# Shikimate kinase (Actinomycetes) minibinder: mutation rounds

Target, shikimate kinase: MRQPAAAEQRGDGRNIVLIGPMGSGKSTVGAALARRLHRPHVDSDHFFVARHGPIPAYFSLHGEQVFRAEEENIVAELLDSPRPSVISLGGGSVLSPRTRELLRDQLVILLDLTEHQAALRLGDGSTRPILGAHPVEAWKRIYAEREQIYRDCADIVMTPDDAHIDVRVDHIVRALNTTSRRDPSV

Starting minibinder: MSFLEKLDELIDEMFDDLSDDEKEEIKKFMRKFLKEQGVMNNPEDIDVAKDIIELIKPYLIKIVKEKQ

The predicted pose of the binder on its target:
Amino acid sequence: MRQPAAAEQRGDGRNIVLIGPMGSGKSTVGAALARRLHRPHVDSDHFFVARHGPIPAYFSLHGEQVFRAEEENIVAELLDSPRPSVISLGGGSVLSPRTRELLRDQLVILLDLTEHQAALRLGDGSTRPILGAHPVEAWKRIYAEREQIYRDCADIVMTPDDAHIDVRVDHIVRALNTTSRRDPSV
Amino acid sequence: MSFLEKLDELIDEMFDDLSDDEKEEIKKFMRKFLKEQGVMNNPEDIDVAKDIIELIKPYLIKIVKEKQ
């Protein structure tokens, strides 16, 4: 096995955190990236579901505020893990000021998405309670509200592209190698 | 051996100082979480599962001890 992790283990020590809008592929890209880097991958929404059951049901029963508070706690727990990993966050996680503060100590990658790509990926929106009956229009409004927050959190912005997952991961690894060498962790 | 049988055995070994009830709680959580992660379908998935368990082991211990 090659020794690709020496720079990542030795010099950085940070988690790689994927953020971005609904439909950007954070979990799929996260899993593939983690496999390439020989690191675990966890998704905060998957963790939520394992603990509490389906998000739409939880959201309906308890409301958004209670959901966001628990989401924030789960993200904090995952970021405090004992070893560097790849962590994918739900699209609304960056709304939490506490989460944004914790992300300052991490290596944050925005996986960006165009409206057109979102339309192709979201289907009817029935599994995403924030989208409602008109999913692309809701996605646009939500993205407009969050775009600047995503960009302010991110150390690396991956522009939208249609490439196969392996090519997308190659681009991310190249960007990580450039960013990690400059390590600005002051 | 099936993936799930391997997972149960792995958890028994990694948490051998916990009670049977505590280990069963961990197995239930991990089956749900690995299903959500898509980590259940082929032999190499057990190595991925082990890495995930090691990553979140402090959380797993915390939740079973807080339920007591």

Every structure shown and every effect on binding stated here comes from a prediction model; nothing has been measured in a laboratory.

**Round 1.** The mutation is L to M at position 55, on the binder's third helix. In the starting design, which is the first reference, L55 packs against the target's P40, V42, S81 and S85, a mostly nonpolar patch formed by loops and a strand. With methionine in its place, predicted binding is improved, and L55M is carried forward. M55 keeps all four of those neighbours and adds the target's I87. A likely reason is that methionine is a long, flexible, nonpolar side chain, able to cover a little more of this greasy surface than leucine.

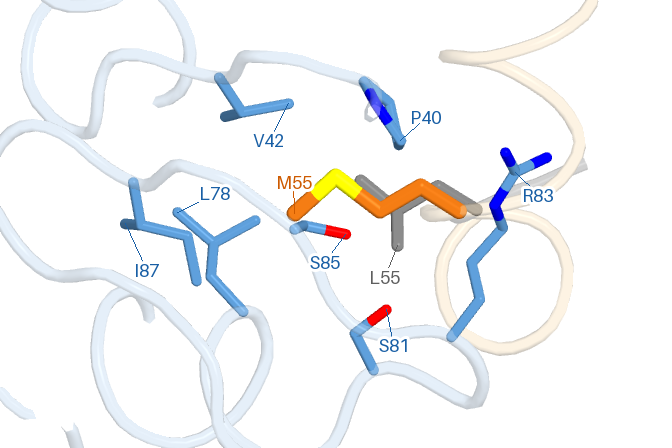
L55M, with the old side chain in gray, the new one in orange and the target's P40, V42, L78, S81, R83, S85 and I87 in blue. Only one of the repeated predictions is pictured each time, with dashes for its possible hydrogen bonds; some don't hold up in repeat predictions, and the text doesn't count them.

**Round 2.** Next comes E to L at position 36, on the binder's second helix. E36 lies against H46 and V49 on a helix of the target, and its backbone also hydrogen-bonds to H46. The variant is predicted to bind better than the reference, so E36L joins L55M. L36 keeps the backbone hydrogen bond and the packing on H46 and V49, and now reaches the target's A50 as well. The probable cause is polarity: V49 and A50 offer nothing to a charged glutamate, while leucine suits them. Nearby, the binder's Q37 gives up its packing on V42 and H46, which does not cancel the predicted gain.

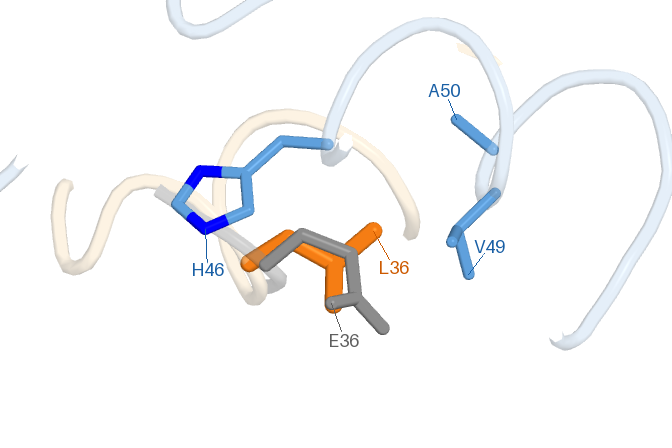
E36L beside the target's H46, V49 and A50.

**Round 3.** Three mutations arrive together: D to S at position 16, F to L at position 33 and Y to L at position 59. D16 sits in a binder loop and has no steady contact with the target. F33, on the second helix, packs on the target's V42, H46, F47 and A50. Y59, on the third helix, packs on the target's F47 and hydrogen-bonds to R51. The trio comes out ahead in the prediction, and all three mutations are kept. S16 still touches nothing, and L33 now packs on H46 alone. L59 stays on F47, drops the bond to R51 and gains E77 and L78. A nonpolar leucine plausibly suits F47 and L78, but the three changes were never separated, so none can be credited with the gain.

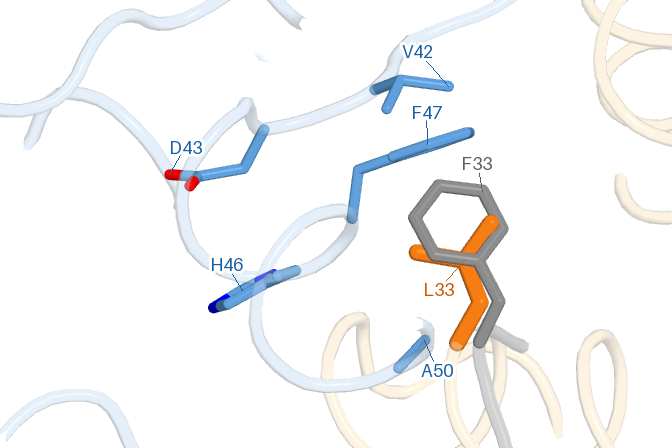
F33L, one of the round's three mutations, with the target's V42, D43, H46, F47 and A50.

**Round 4.** V to A at position 64 changes a residue on the third helix that has no steady contact with the target. Even so, it is predicted to boost binding, and V64A enters the reference. A64 does not touch the target either. The differences lie elsewhere: the binder's Q37 gains hydrogen bonds to the target's H41 and H46, and L36 packs on A50 again, while K32 loses a hydrogen bond to the backbone of A50 and D45 loses a salt bridge with the target's R35. With contacts both won and lost, the model does not explain the improvement.

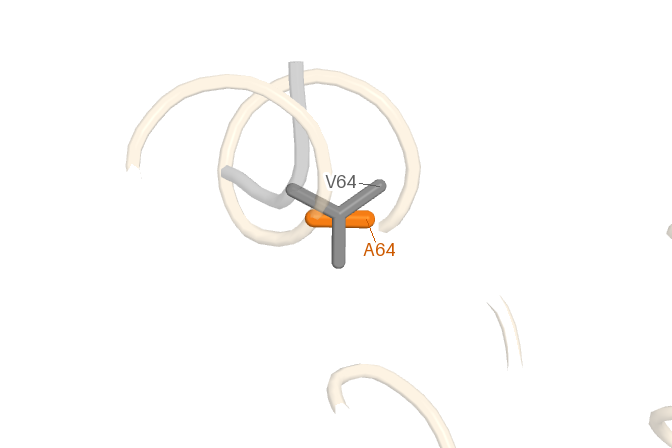
V64A, where no target residue is close enough to be drawn.

**Round 5.** The mutation is K to F at position 32, on the second helix, where K32 packs against the target's A50. The prediction shows a large loss, and the reference stays as it was. The model gives no reliable placement for F32, so its contacts cannot be read. The swap removes a positive charge and brings in a bulky aromatic ring, and either change could be at fault.

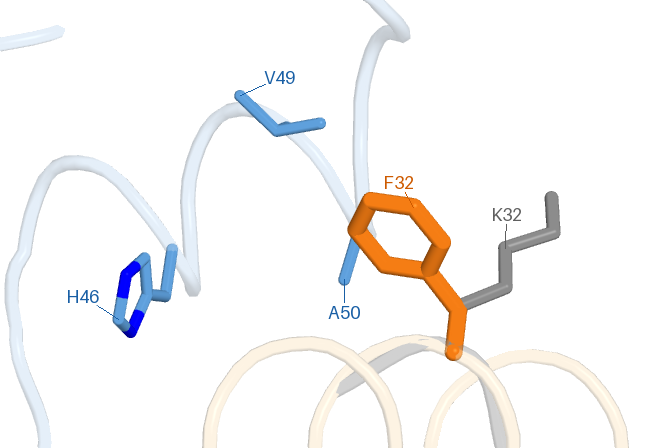
K32F, laid onto the earlier design's pose, with the target's H46, V49 and A50.

**Round 6.** L to A at position 33 trims the leucine that packs on the target's H46. Predicted binding is greatly reduced, and L33 is retained. A33 has lost H46 and only grazes A50. Alanine is probably too small to fill the space beside the target's helix. The disturbance also spreads: the binder's E54 loses its salt bridge with the target's R83, and M55 no longer packs on P40.

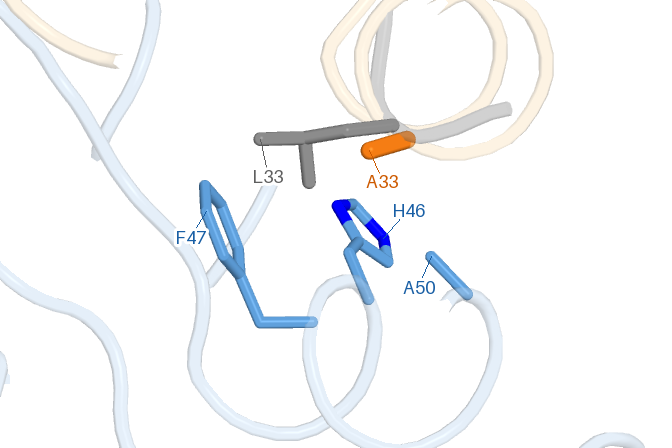
L33A beside the target's H46, F47 and A50.

**Round 7.** Another group of three: F to Y at position 29, Q to D at position 37 and I to A at position 52. F29 packs on the target's F47, A50 and R51. Q37 is a hub of hydrogen bonds, reaching the side chains of H41 and H46 and the backbone of H41 and D43. I52 makes only slight contact with the target's P40, H41 and V42. Together they fall far behind in the prediction, and none is kept. Y29 no longer packs on F47, D37 holds only its bond to H46, and A52 remains a marginal contact. The shorter, negatively charged aspartate may be a poor stand-in for glutamine near the target's D43, but the loss cannot be pinned on any one of the three.

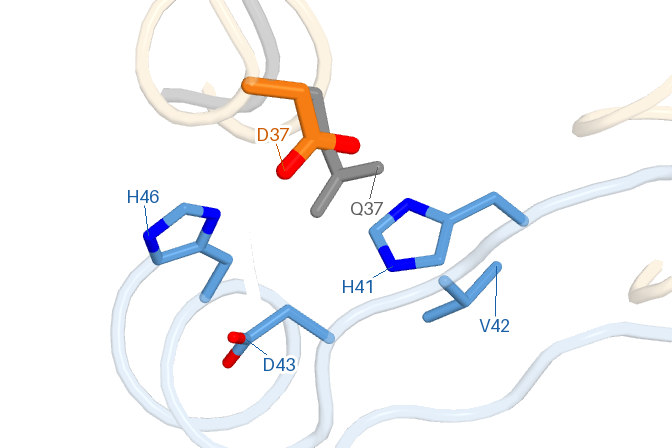
Q37D, one of the round's three mutations, with the target's H41, V42, D43 and H46.

**Round 8.** Three neighbours on the second helix change at once: K to E at position 32, L to R at position 33 and L to I at position 36. In the reference, K32 packs on the target's A50, L33 on H46, and L36 on H46, V49 and A50. The combination is predicted to bind much worse, and the reference is unchanged. No dependable pose emerges for any of the three new residues. Placing charged arginine where a nonpolar leucine sat is one plausible problem, though the round cannot separate it from the other two changes.

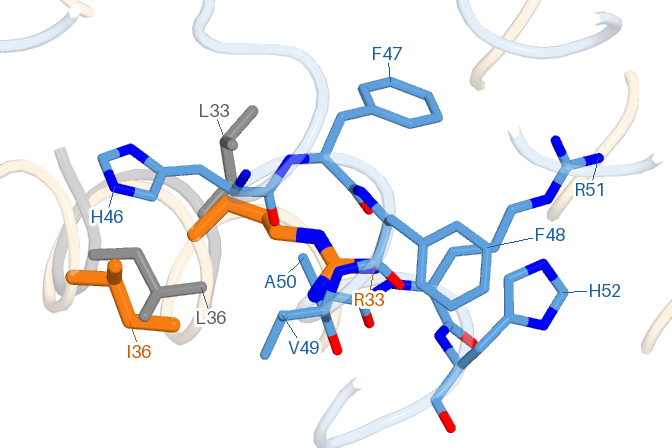
L33R and L36I, laid onto the earlier design's pose, with the target's H46, F47, F48, V49, A50, R51 and H52.

**Round 9.** I to L at position 56 is a small rearrangement on the third helix, where I56 packs on the target's F47. Predicted binding is unchanged, so isoleucine stays. L56 still packs on F47 and adds V42. The two side chains are alike in size and polarity, which probably accounts for the even result.

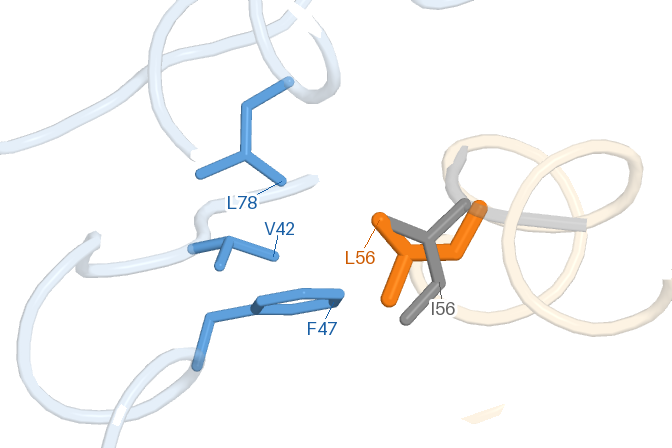
I56L with the target's V42, F47 and L78.

**Round 10.** Position 32 returns, this time as K to R, with K32 again resting on the target's A50. The prediction puts the variant level with the reference, and lysine is kept. R32 packs on A50 too, and its side chain hydrogen-bonds to that residue's backbone. Keeping a long, positively charged side chain seems to be enough here, and the extra bond brings no predicted gain.

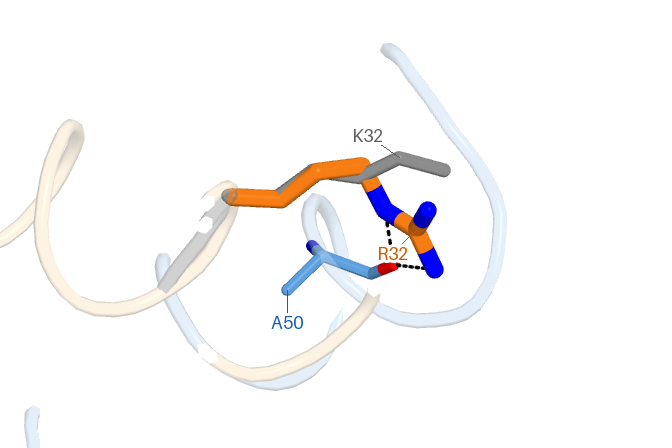
K32R beside the target's A50.

**Round 11.** L to W at position 33 replaces the leucine on the target's H46 with the largest natural side chain. It is predicted to diminish binding severely, and L33 stays. Yet W33 packs on more of the target than leucine does: V42, H46, F47 and A50. The list of contacts therefore does not explain the loss. Excess bulk is a reasonable guess, especially as the binder's I56 loses its packing on F47.

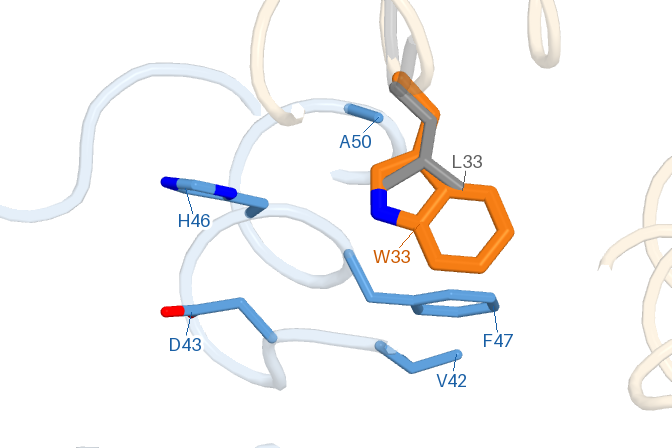
L33W with the target's V42, D43, H46, F47 and A50.

**Round 12.** I to Y at position 56 offers a larger, partly polar side chain where I56 packs on the target's F47. There is no predicted change in binding, and isoleucine remains. Y56 leaves F47 for V42 and L78, and hydrogen-bonds to S85 and to the backbone of L78. Meanwhile, the binder's E54 loses its salt bridge with the target's R83, and L36 loses A50. The new contacts may simply offset the lost ones.

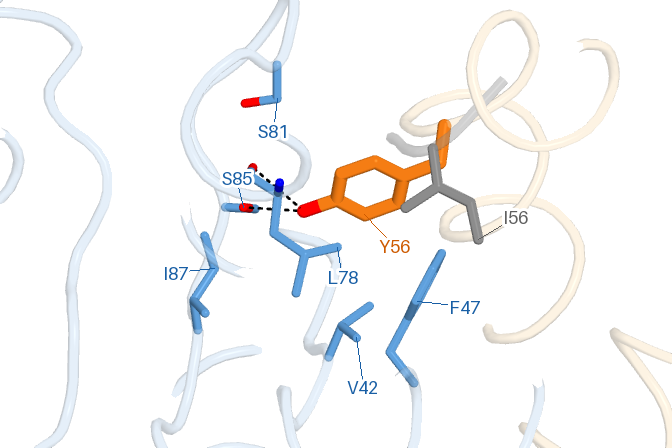
I56Y with the target's V42, F47, L78, S81, S85 and I87.

**Round 13.** D to G at position 51 removes a side chain at the start of the third helix's contact surface, where D51 packs on the target's R83 and forms a salt bridge with it. The variant and the reference are predicted to bind equally well, and D51 is kept. G51 only brushes P40 and R83. The binder's E54 still pairs with R83, which may be why the missing charge costs nothing.

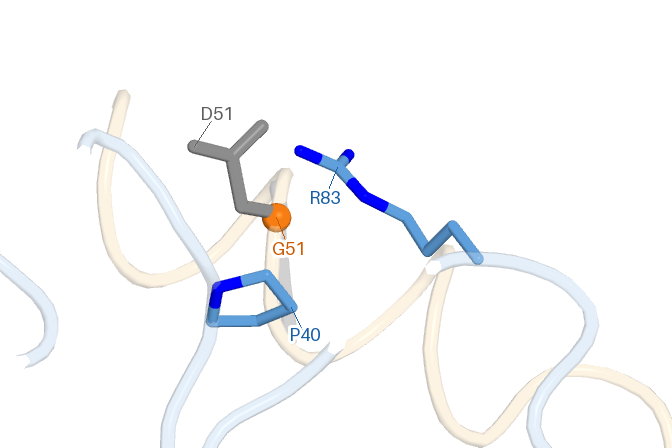
D51G beside the target's P40 and R83.

**Round 14.** L to Y at position 36 tests an aromatic residue where L36 packs on the target's H46, V49 and A50. Predicted binding holds steady, and leucine stays. Y36 keeps H46 and V49, loses A50, and gains a backbone hydrogen bond to H46. Tyrosine is still largely nonpolar, so it can probably cover V49 about as well as leucine.

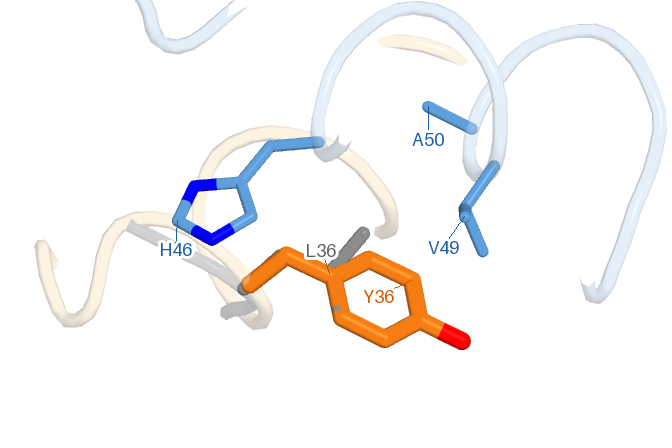
L36Y with the target's H46, V49 and A50.

**Round 15.** M to R at position 55 puts a positive charge where M55 packs on the target's P40, V42, S85 and I87 and makes a backbone hydrogen bond to S81. The predicted loss is large, and methionine is kept. R55 has no trustworthy pose. A charged side chain is likely a bad match for the nonpolar surface of P40, V42 and I87.

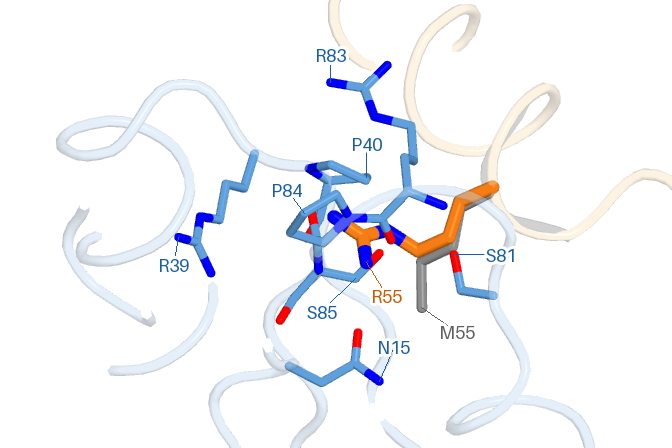
M55R, laid onto the earlier design's pose, with the target's N15, R39, P40, S81, R83, P84 and S85.

The best design is therefore the reference set in round 4, carrying L55M, E36L, D16S, F33L, Y59L and V64A. It is predicted to bind far better than the starting design.

Final design: MSFLEKLDELIDEMFSDLSDDEKEEIKKFMRKLLKLQGVMNNPEDIDVAKDIIEMIKPLLIKIAKEKQ

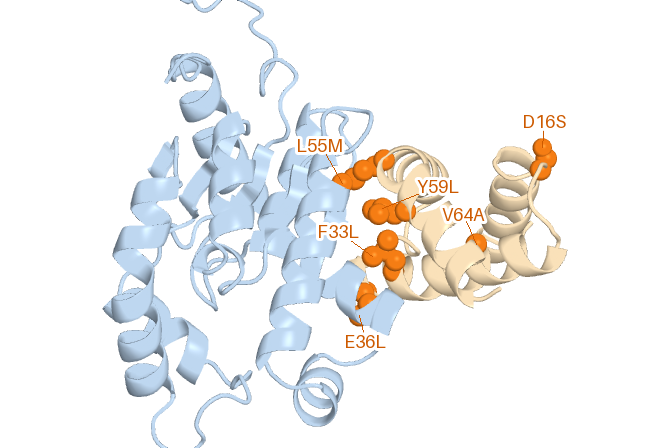
The whole final complex, with the target in pale blue, the binder in pale orange and the side chains that differ from the start as orange spheres.

## What this target wants from a binder

The predictions favor two binder helices that lay nonpolar side chains against the target's helix around H46 to R51 and the neighbouring patch of P40, V42 and I87, with charged residues at the edges.

Position 55 carries the patch. It favors a flexible nonpolar residue, methionine over leucine, and arginine should be avoided. Position 36 favors a sizeable, mostly nonpolar side chain: leucine improves on glutamate, and tyrosine matches leucine. Position 33 is the most sensitive to size, since alanine and tungsten-sized tryptophan each fail badly where leucine does well. Whether leucine itself beats the original phenylalanine is unsettled, because that change came with two others. The same doubt covers leucine at position 59.

Position 32 favors a long, positively charged side chain, either lysine or arginine, and phenylalanine is to be avoided. Position 56 is forgiving, accepting isoleucine, leucine or tyrosine. F29 and Q37 make many contacts and are sensible to keep, though they were changed only as part of a group.

At the edges, acids at positions 51 and 54 can pair with the target's R83, but the one at 51 appears dispensable. K62 pairs with the target's E77, and E66 with R51; neither was tested. Finally, V64A is a reminder that a residue without target contacts can still matter in the prediction, and W33 that more contacts do not guarantee better predicted binding.